The surface covered by this antibody Fv was a largely hydrophobic patch of strands, bordered by loops and short helices. It belonged to a putative restriction endonuclease domain-containing protein from Streptomyces, possibly just one domain of it. All structures and outcomes here came from prediction, and no affinity was measured.

Target: MGGITMTAEPIAEPTPEPADERSGTRWPVPPPEGYTVDDLFTLPGLPPHTELIDGSLVLASPQRRFHNKMMELLVNGLRSTLPENLSVEREMTVVLDRRNGPEPDVSIVRAEVVSDFTQTRFQARDVLLAVEVVSPDSQARDHDSKPGKYAAAGIPHFWLVEMTEPN

Starting design: VH: EVQLQESGPGLVKPGGSLSLSCAASGFTFSKYAMSWVRQTPERGLEWVAYINTFGYPAYAPSTVKGRFTVSRDNAKNTLYLQMNSLTSEDTAVYYCAAKKNLPLDGMVYWGQGTLVTVSS VL: DIQMTQSPASLSASVGDRVTITCRASENIAGLLAWYQQKPGKSPKLLVYNAKKLQEGVPSRFSGSGSGTDFSLTISSLQPEDFATYYCQHYISFPWTFGSGTKLEIK

Predicted structure:
């Protein structure tokens, strides 16, 4: 399991409050039943790389430059070995169900479902591999639930890639 | 030197239960996804169950009724299949098979198969 | 479920012949297709994966082709040890399914 972009802050308990849509500081007030995947793509002002896990929005921490370099190497290595019928994608939301839209660090998908540059997500049924890249900061239990969620959605393969060379 | 060895053959009455095991050697078991595949002359090869390297399973529709459970013990290099509420349609040769944890690969290692007979 | 239709169900050929076995998927499987060989009393053996990739240790007379929904396995010069039953299998999504098999007999 990689995906060290998980926020360090726990998901806030839903609180019913009057919402002012013009206020950019109150968008993540969860409804009583939690958010849905539709909310992930329609709510204004969400930070990049926000994930939806069990109805809760999970905000990403800034990535270190080292993490980005390791992801680039991984993606390039996979692309050099994969045939044209598969595509290596990075940091794309995968819709698992109504309450779960995580963002694997790397995914391998059927090439035929990759569309133009406006595409924002893949469906779980088109994903063959989900990869999470883990650093020491994110090796806690941040990703314990994701491997099970990927598998329950029918994704056959999961890799956890550990980064052991920070310098 | 790769070996997959299923537990010995089983005879069970309808409605009964049977547990199969598959012992692996000669490769790093924890890095392979595992499957159970069964075979009859009438139906040929039929995928039954899959379990990824982290222990998360998937099942063929025939197991959707909650009758079969696949599990693995990476410390013992062993794959298991628990079969409950068996019927004559479950009579088959059962194989364990290994697939690298890569989307492209097929099932590269196969056991010799073990016969399960469900008969009154 | 994706249905895999193999043809022919059986085939007789002579040593040295070129033979081709076909497999059709009921929907696009993106080339995630394997071919297995099974001799009587033995377990299946992987020959080809990802439609066209030859498994290590498999003789070069075997080849796979096809994309989308239509696939074939070709043996360019049949040998006596090639007489067996051949199965295709997709692994694009669960449930994974096999074709019904093609029995190849040597004349």
């Amino acid at each position: 399991m990689g995906g060290i972009t998980m926020t360090a802050e726990p998901i806030a308990e839903p609180t019913p409050e009057p919402a002012d849509e013009r206020s950019g500081t109150r968008w993540p007030v969860p409804p009583p039943e939690g958010y849905t995947v539709d909310d992930l793509f329609t709510l204004p002002g969400l930070p990049p790389h926000t994930e939806l896990i069990d109805g809760s929005l999970v905000l990403a921490s800034p990535q270190r430059r080292f993490h980005n370099k390791m992801m680039e190497l991984l993606v390039n290595g996979l692309r050099s070995t994969l045939p044209e019928n598969l595509s290596v994608e990075r940091e794309m939301t995968v819709v698992l169900d109504r309450r779960n839209g995580p963002e694997p660090d790397v995914s391998i998908v059927r090439a035929e479902v990759v569309s133009d540059f406006t595409q924002t997500r893949f469906q779980a049924r088109d994903v063959l591999l989900a990869v999470e890249v883990v650093s020491p900061d994110s090796q806690a239990r941040d990703h314990d639930s994701k491997p099970g969620k990927y598998a329950a959605a029918g994704i056959p393969h999961f890799w956890l890639v550990e980064m052991t060379e920070p310098n | 030197e790769v070996q997959l060895q299923e537990s010995g053959p089983g005879l069970v009455k309808p409605g009964g239960s049977l547990s199969l095991s598959c012992a692996a050697s000669g490769f790093t078991f924890s890095k392979y996804a595992m499957s159970w595949v069964r075979q009859t002359p009438e139906r040929g090869l039929e995928w039954v169950a899959y379990i990824n390297t982290f222990g998360y399973p998937a099942y063929a529709p025939s197991t959707v009724k909650g009758r079969f459970t696949v599990s693995r013990d990476n410390a013992k290099n062993t794959l298991y299949l628990q079969m409950n509420s068996l019927t004559s349609e479950d009579t088959a040769v059962y194989y364990c098979a290994a697939k690298k944890n890569l989307p492209l690969d097929g099932m590269v290692y196969w056991g010799q198969g073990t016969l399960v007979t469900v008969s009154s | 479920d994706i249905q895999m239709t193999q043809s022919p169900a059986s085939l007789s050929a002579s040593v040295g012949d070129r033979v081709t076995i076909t497999c059709r998927a009921s929907e696009n499987i993106a080339g995630l297709l394997a071919w297995y060989q099974q001799k009587p009393g033995k377990s299946p053996k992987l020959l080809v994966y990802n439609a066209k990739k030859l498994q290590e240790g498999v003789p070069s007379r075997f080849s796979g082709s096809g994309s989308g929904t239509d696939f074939s396995l070709t043996i360019s010069s049949l040998q006596p040890e090639d007489f067996a039953t051949y199965y295709c299998q997709h692994y694009i999504s669960f449930p994974w399914t096999f074709g019904s098999g093609t029995k190849l007999e040597i004349k």

Antibody residues are marked HC (heavy chain) or LC (light chain) and numbered sequentially along each chain, not by an antibody scheme. Unmarked residues are the target's. Each design was built from and compared with the best so far, called the working design.

## Design 1: HC Y50P

HC Tyr50, in CDR-H2, lay against Pro156 and hydrogen-bonded to its backbone. With proline there, the design ranked far worse and was dropped. The complex could not be modelled reliably. Proline has neither tyrosine's reach nor its hydroxyl, and it may also have distorted the antibody's backbone.

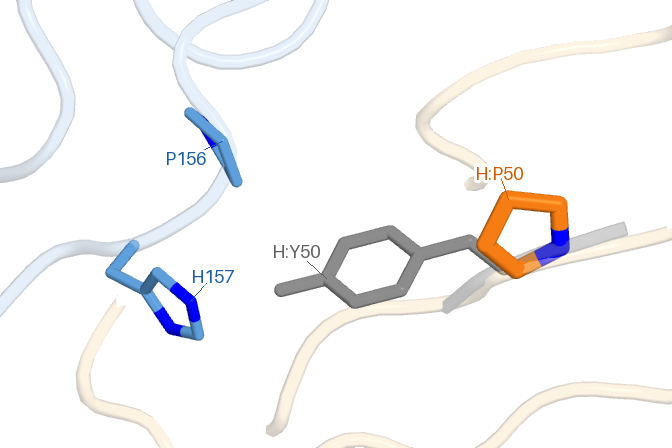
HC Y50P laid onto the earlier pose near Pro156 and His157, with the old side chain gray, the new one orange and target residues blue. In every panel, a dashed line is a polar contact in that particular model; the description keeps to bonds found in a majority of the models.

## Design 2: HC P103L and L104F

In CDR-H3, HC Pro103 touched Leu128, Leu129 and His157, while HC Leu104 touched Leu82, Pro83 and Leu86. The double substitution scored far below the working design and was discarded. Its placement on the target was uncertain. Losing proline's rigidity could have unsettled the loop, but neither change was tested alone.

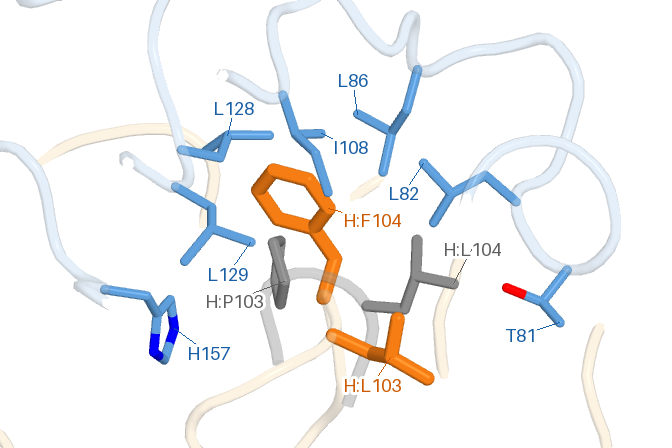
HC P103L and L104F laid onto the earlier pose near Leu82, Leu86, Leu128, Leu129 and His157.

## Design 3: HC L104V

Here HC Leu104 alone was changed, at its hydrophobic site beside Leu82, Pro83 and Leu86. Predicted affinity rose, and this became the working design. Valine kept Pro83 and Leu86 but no longer reached Leu82, so the contacts did not explain the gain.

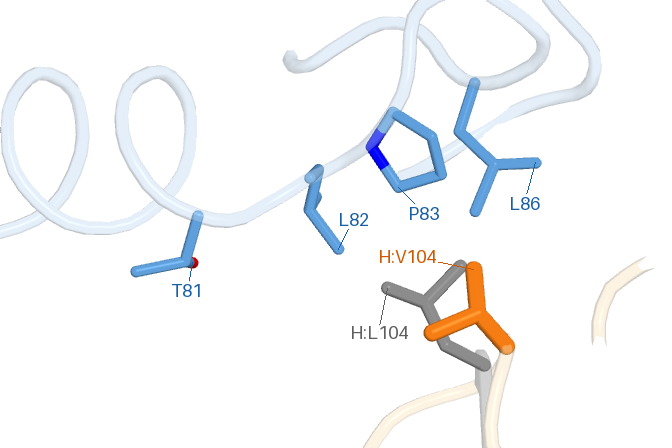
HC L104V beside Thr81, Leu82, Pro83 and Leu86.

## Design 4: LC I92L and F94Y

In CDR-L3, LC Ile92 rested against Arg110 and Leu128, and LC Phe94 against Gly154 and Pro156. The pair of substitutions was predicted to bind more weakly and was not kept. Leucine held Arg110 but lost Leu128, while tyrosine made the same contacts as phenylalanine. Either the lost packing or the added hydroxyl could have been responsible.

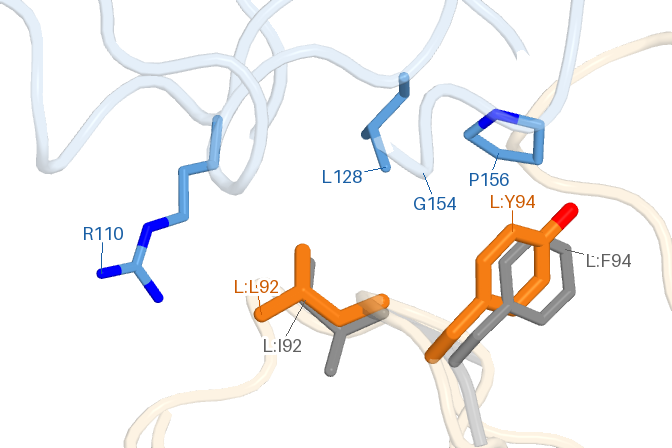
LC I92L and F94Y with Arg110, Leu128, Gly154 and Pro156.

## Design 5: HC V104W

HC Val104, in contact with Pro83 and Leu86, gave way to tryptophan. This design was predicted to bind more tightly and became the working design. The indole touched Leu82, Pro83, Leu86 and Ile108, and LC Asn50 gained contact with Pro83. Broader hydrophobic coverage may have helped, though size cannot be the whole explanation, since valine had outranked the larger leucine.

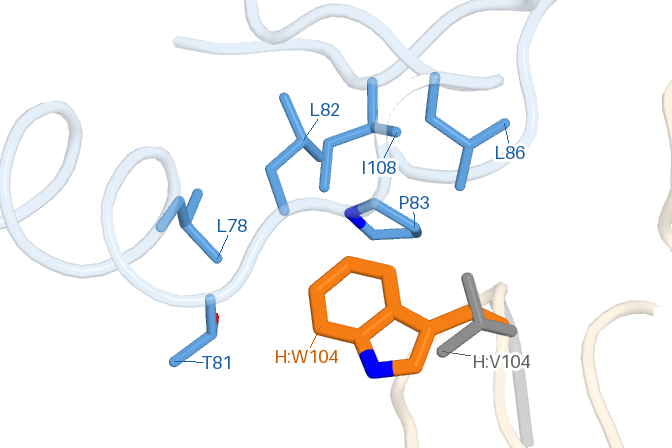
HC V104W among Leu82, Pro83, Leu86 and Ile108.

## Design 6: LC A30D

LC Ala30, in CDR-L1, hydrogen-bonded through its backbone to Asn85 and by now also touched Arg110. Aspartate ranked worse, so alanine stayed. The new residue kept these contacts and formed a salt bridge with Arg110, but it also sat close to Glu112. Repulsion between the carboxylates, plus the cost of stripping water from a charge, probably outweighed the bridge.

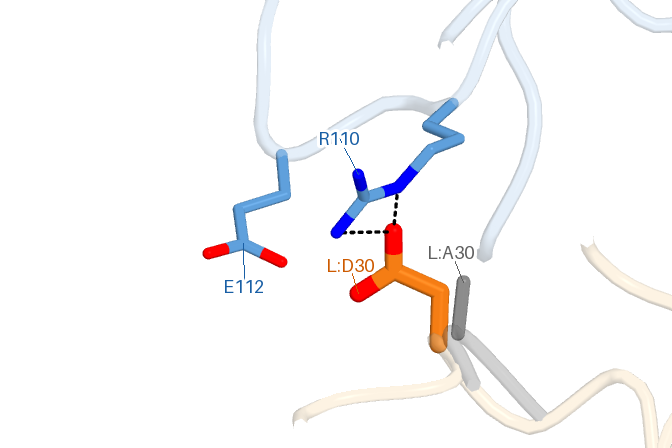
LC A30D with Arg110 and Glu112.

## Design 7: LC F94S

Serine replaced LC Phe94, whose ring covered Gly154 and Pro156. Predicted affinity fell sharply, and the substitution was rejected. Serine only grazed Gly154, and HC Asn101 lost its hydrogen bond to the Phe158 backbone. Aromatic rings pack well against glycine and proline, and removing this one appeared to loosen the interface beyond its own site.

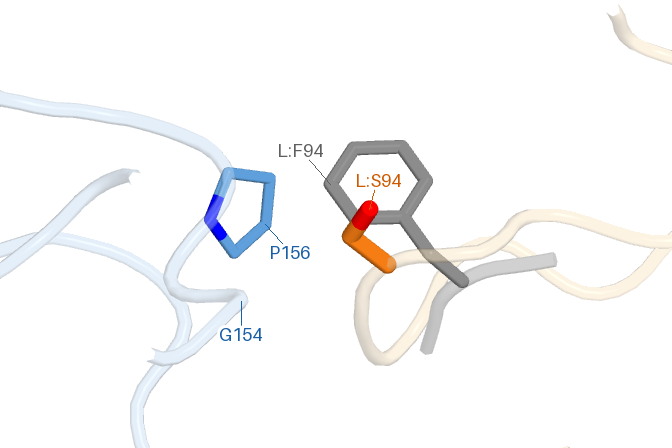
LC F94S with Gly154 and Pro156.

## Design 8: LC G31T

LC Gly31, in CDR-L1, made only faint contact with Asn85. The threonine variant scored below the working design and was set aside. Threonine merely brushed Pro83 and Glu84, while LC Ala30 lost its contacts with Asn85 and Arg110, and HC Pro103 lost one it had acquired with Ile108. A branched side chain probably shifted a loop that relied on glycine's small size or flexibility.

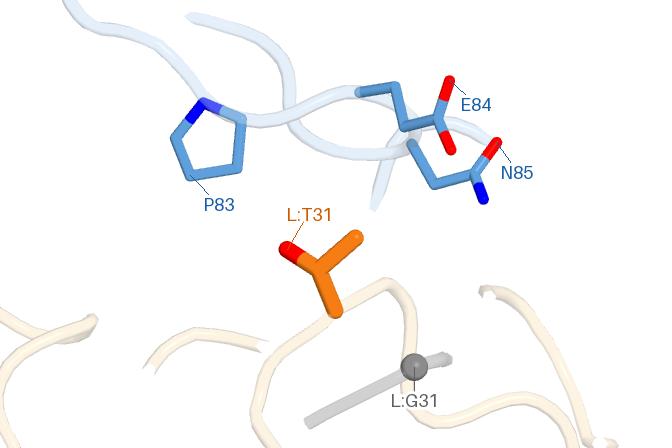
LC G31T near Pro83, Glu84 and Asn85.

## Design 9: HC D105S and LC I92R

HC Asp105, in CDR-H3, had no persistent contact with the target, whereas LC Ile92 touched Arg110 and Leu128. Together the substitutions ranked better, and both entered the working design. Serine likewise made no lasting contact. Arginine gave up Leu128 but formed a salt bridge with Asp126 and a hydrogen bond to the Arg125 backbone, while still lying against the like-charged Arg110. These polar contacts may have helped, but so may removing the HC charge, and the two effects were not separated.

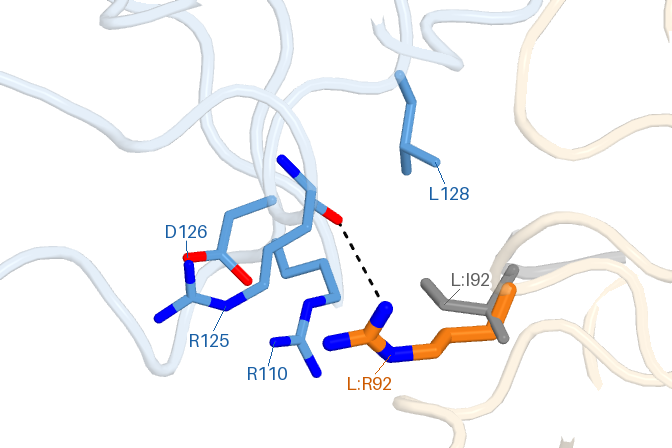
LC I92R with Arg110, Arg125, Asp126 and Leu128.

## Design 10: LC R92H

Histidine replaced LC Arg92, which had engaged Arg110, Arg125 and Asp126. Predicted affinity was essentially unchanged, and the working design kept arginine. Histidine lost Arg125 and Asp126, but lay against Arg110 and hydrogen-bonded to it through both backbone and side chain. The salt bridge therefore seemed dispensable, perhaps offset by these bonds and by relief of charge repulsion.

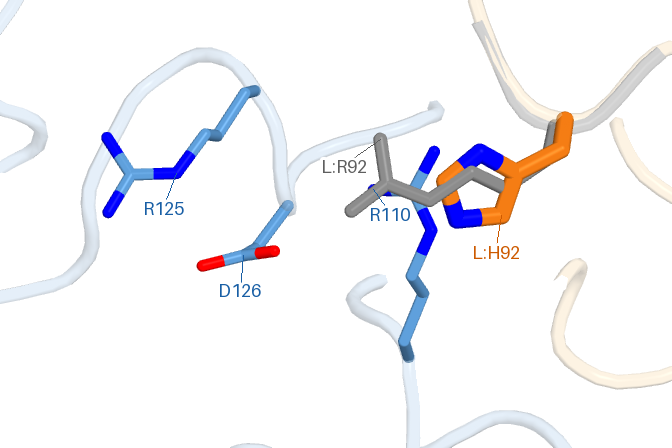
LC R92H with Arg110, Arg125 and Asp126.

## Design 11: HC P103Q

HC Pro103 was nestled among Ile108, Leu128, Leu129 and His157. With glutamine, the design was predicted to bind far worse and was abandoned. No dependable binding geometry emerged. A polar amide is a poor match for this site, but the earlier design carrying hydrophobic leucine here also ranked far worse. Proline's compact shape and backbone restraint may be what both lacked.

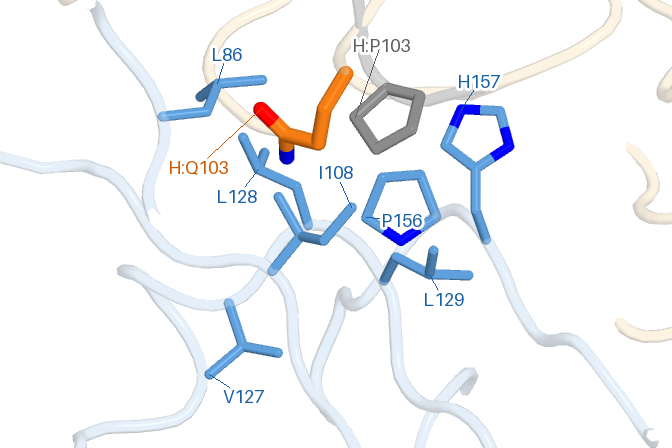
HC P103Q laid onto the earlier pose near Ile108, Leu128, Leu129 and His157.

## Design 12: HC Y56W

HC Tyr56, in CDR-H2, lay along a helix at Pro147, Gly148 and Ala151. Tryptophan scored far below the working design, so tyrosine remained. The same target residues were touched, leaving the drop unexplained by contacts. The bulkier ring may have fitted this shallow surface awkwardly.

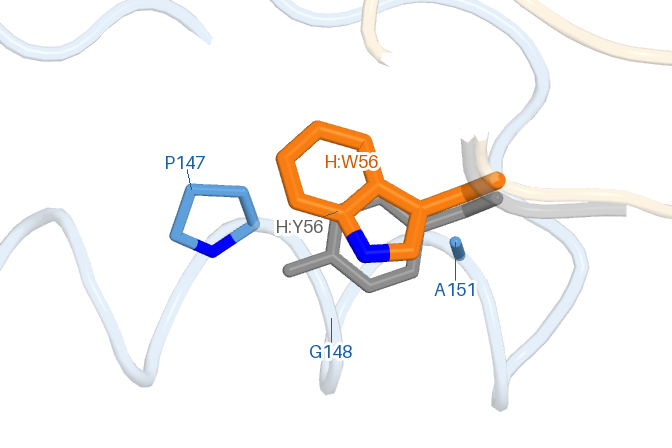
HC Y56W against Pro147, Gly148 and Ala151.

## Design 13: HC L102Y and LC N50Q

HC Leu102, in CDR-H3, leaned on Trp159, while LC Asn50, in CDR-L2, touched Pro83 and hydrogen-bonded to Asn85. The combination was predicted to bind much more weakly, and neither change was retained. Tyrosine kept Trp159 and gained a backbone hydrogen bond to His157. Glutamine kept Pro83 but lost Asn85, and HC Asn101 lost its bond to the Phe158 backbone. The larger side chains may have disturbed hydrogen-bond geometry, though their separate contributions were unknown.

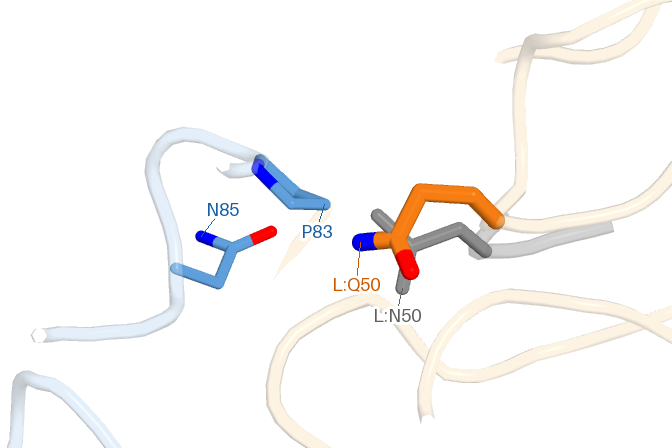
LC N50Q with Pro83 and Asn85.

## Design 14: HC K99Y

HC Lys99, in CDR-H3, lay against His157 and hydrogen-bonded to it. The tyrosine variant ranked far worse and was not adopted. Tyrosine found no stable target contact, and HC Pro103 exchanged its contact with His157 for one with Leu86. Lysine's long, flexible side chain probably both reached His157 and helped position the loop.

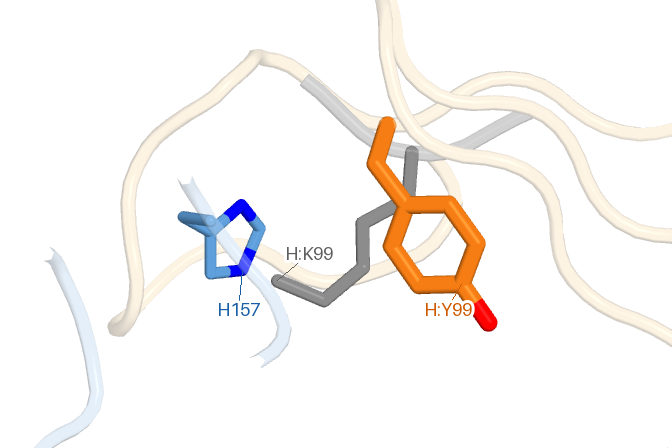
HC K99Y near His157.

## What the target favors

The best overall was design 9, carrying HC L104W, HC D105S and LC I92R. It ranked far better than the start, with a confidently predicted interface.

Final design: VH: EVQLQESGPGLVKPGGSLSLSCAASGFTFSKYAMSWVRQTPERGLEWVAYINTFGYPAYAPSTVKGRFTVSRDNAKNTLYLQMNSLTSEDTAVYYCAAKKNLPWSGMVYWGQGTLVTVSS VL: DIQMTQSPASLSASVGDRVTITCRASENIAGLLAWYQQKPGKSPKLLVYNAKKLQEGVPSRFSGSGSGTDFSLTISSLQPEDFATYYCQHYRSFPWTFGSGTKLEIK

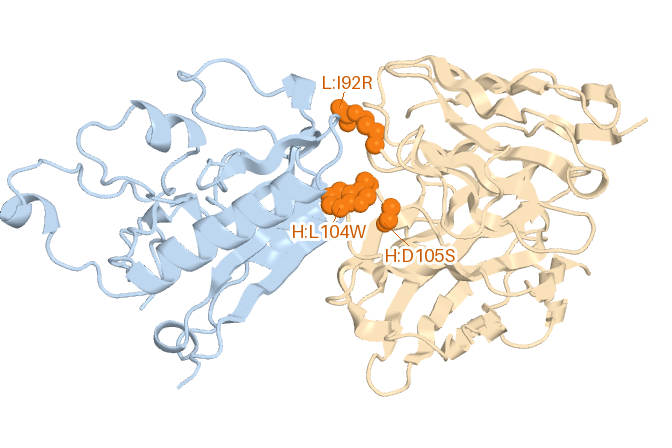
The final complex, with the target pale blue, the binder pale orange and side chains that differ from the start as orange spheres.

The predictions favor preserving the contacts around Pro156 to Trp159: aromatic HC Tyr50 and LC Phe94 against Pro156, hydrogen bonding from HC Lys99 and HC Asn101, and compact HC Pro103 between His157 and the neighboring hydrophobic residues. They also favor tyrosine over tryptophan at HC 56. HC Phe54, against Phe158 and Leu160, contributed packing but was never varied.

Predicted gains came from HC 104, where tryptophan best suited Leu82, Pro83 and Leu86, and from pairing HC Ser105 with a hydrogen-bonding residue at LC 92, either arginine or histidine. The predictions disfavor an acid at LC 30 near Glu112, a branched replacement for LC Gly31, a small polar residue at LC 94, and enlarging HC Leu102 and LC Asn50 together.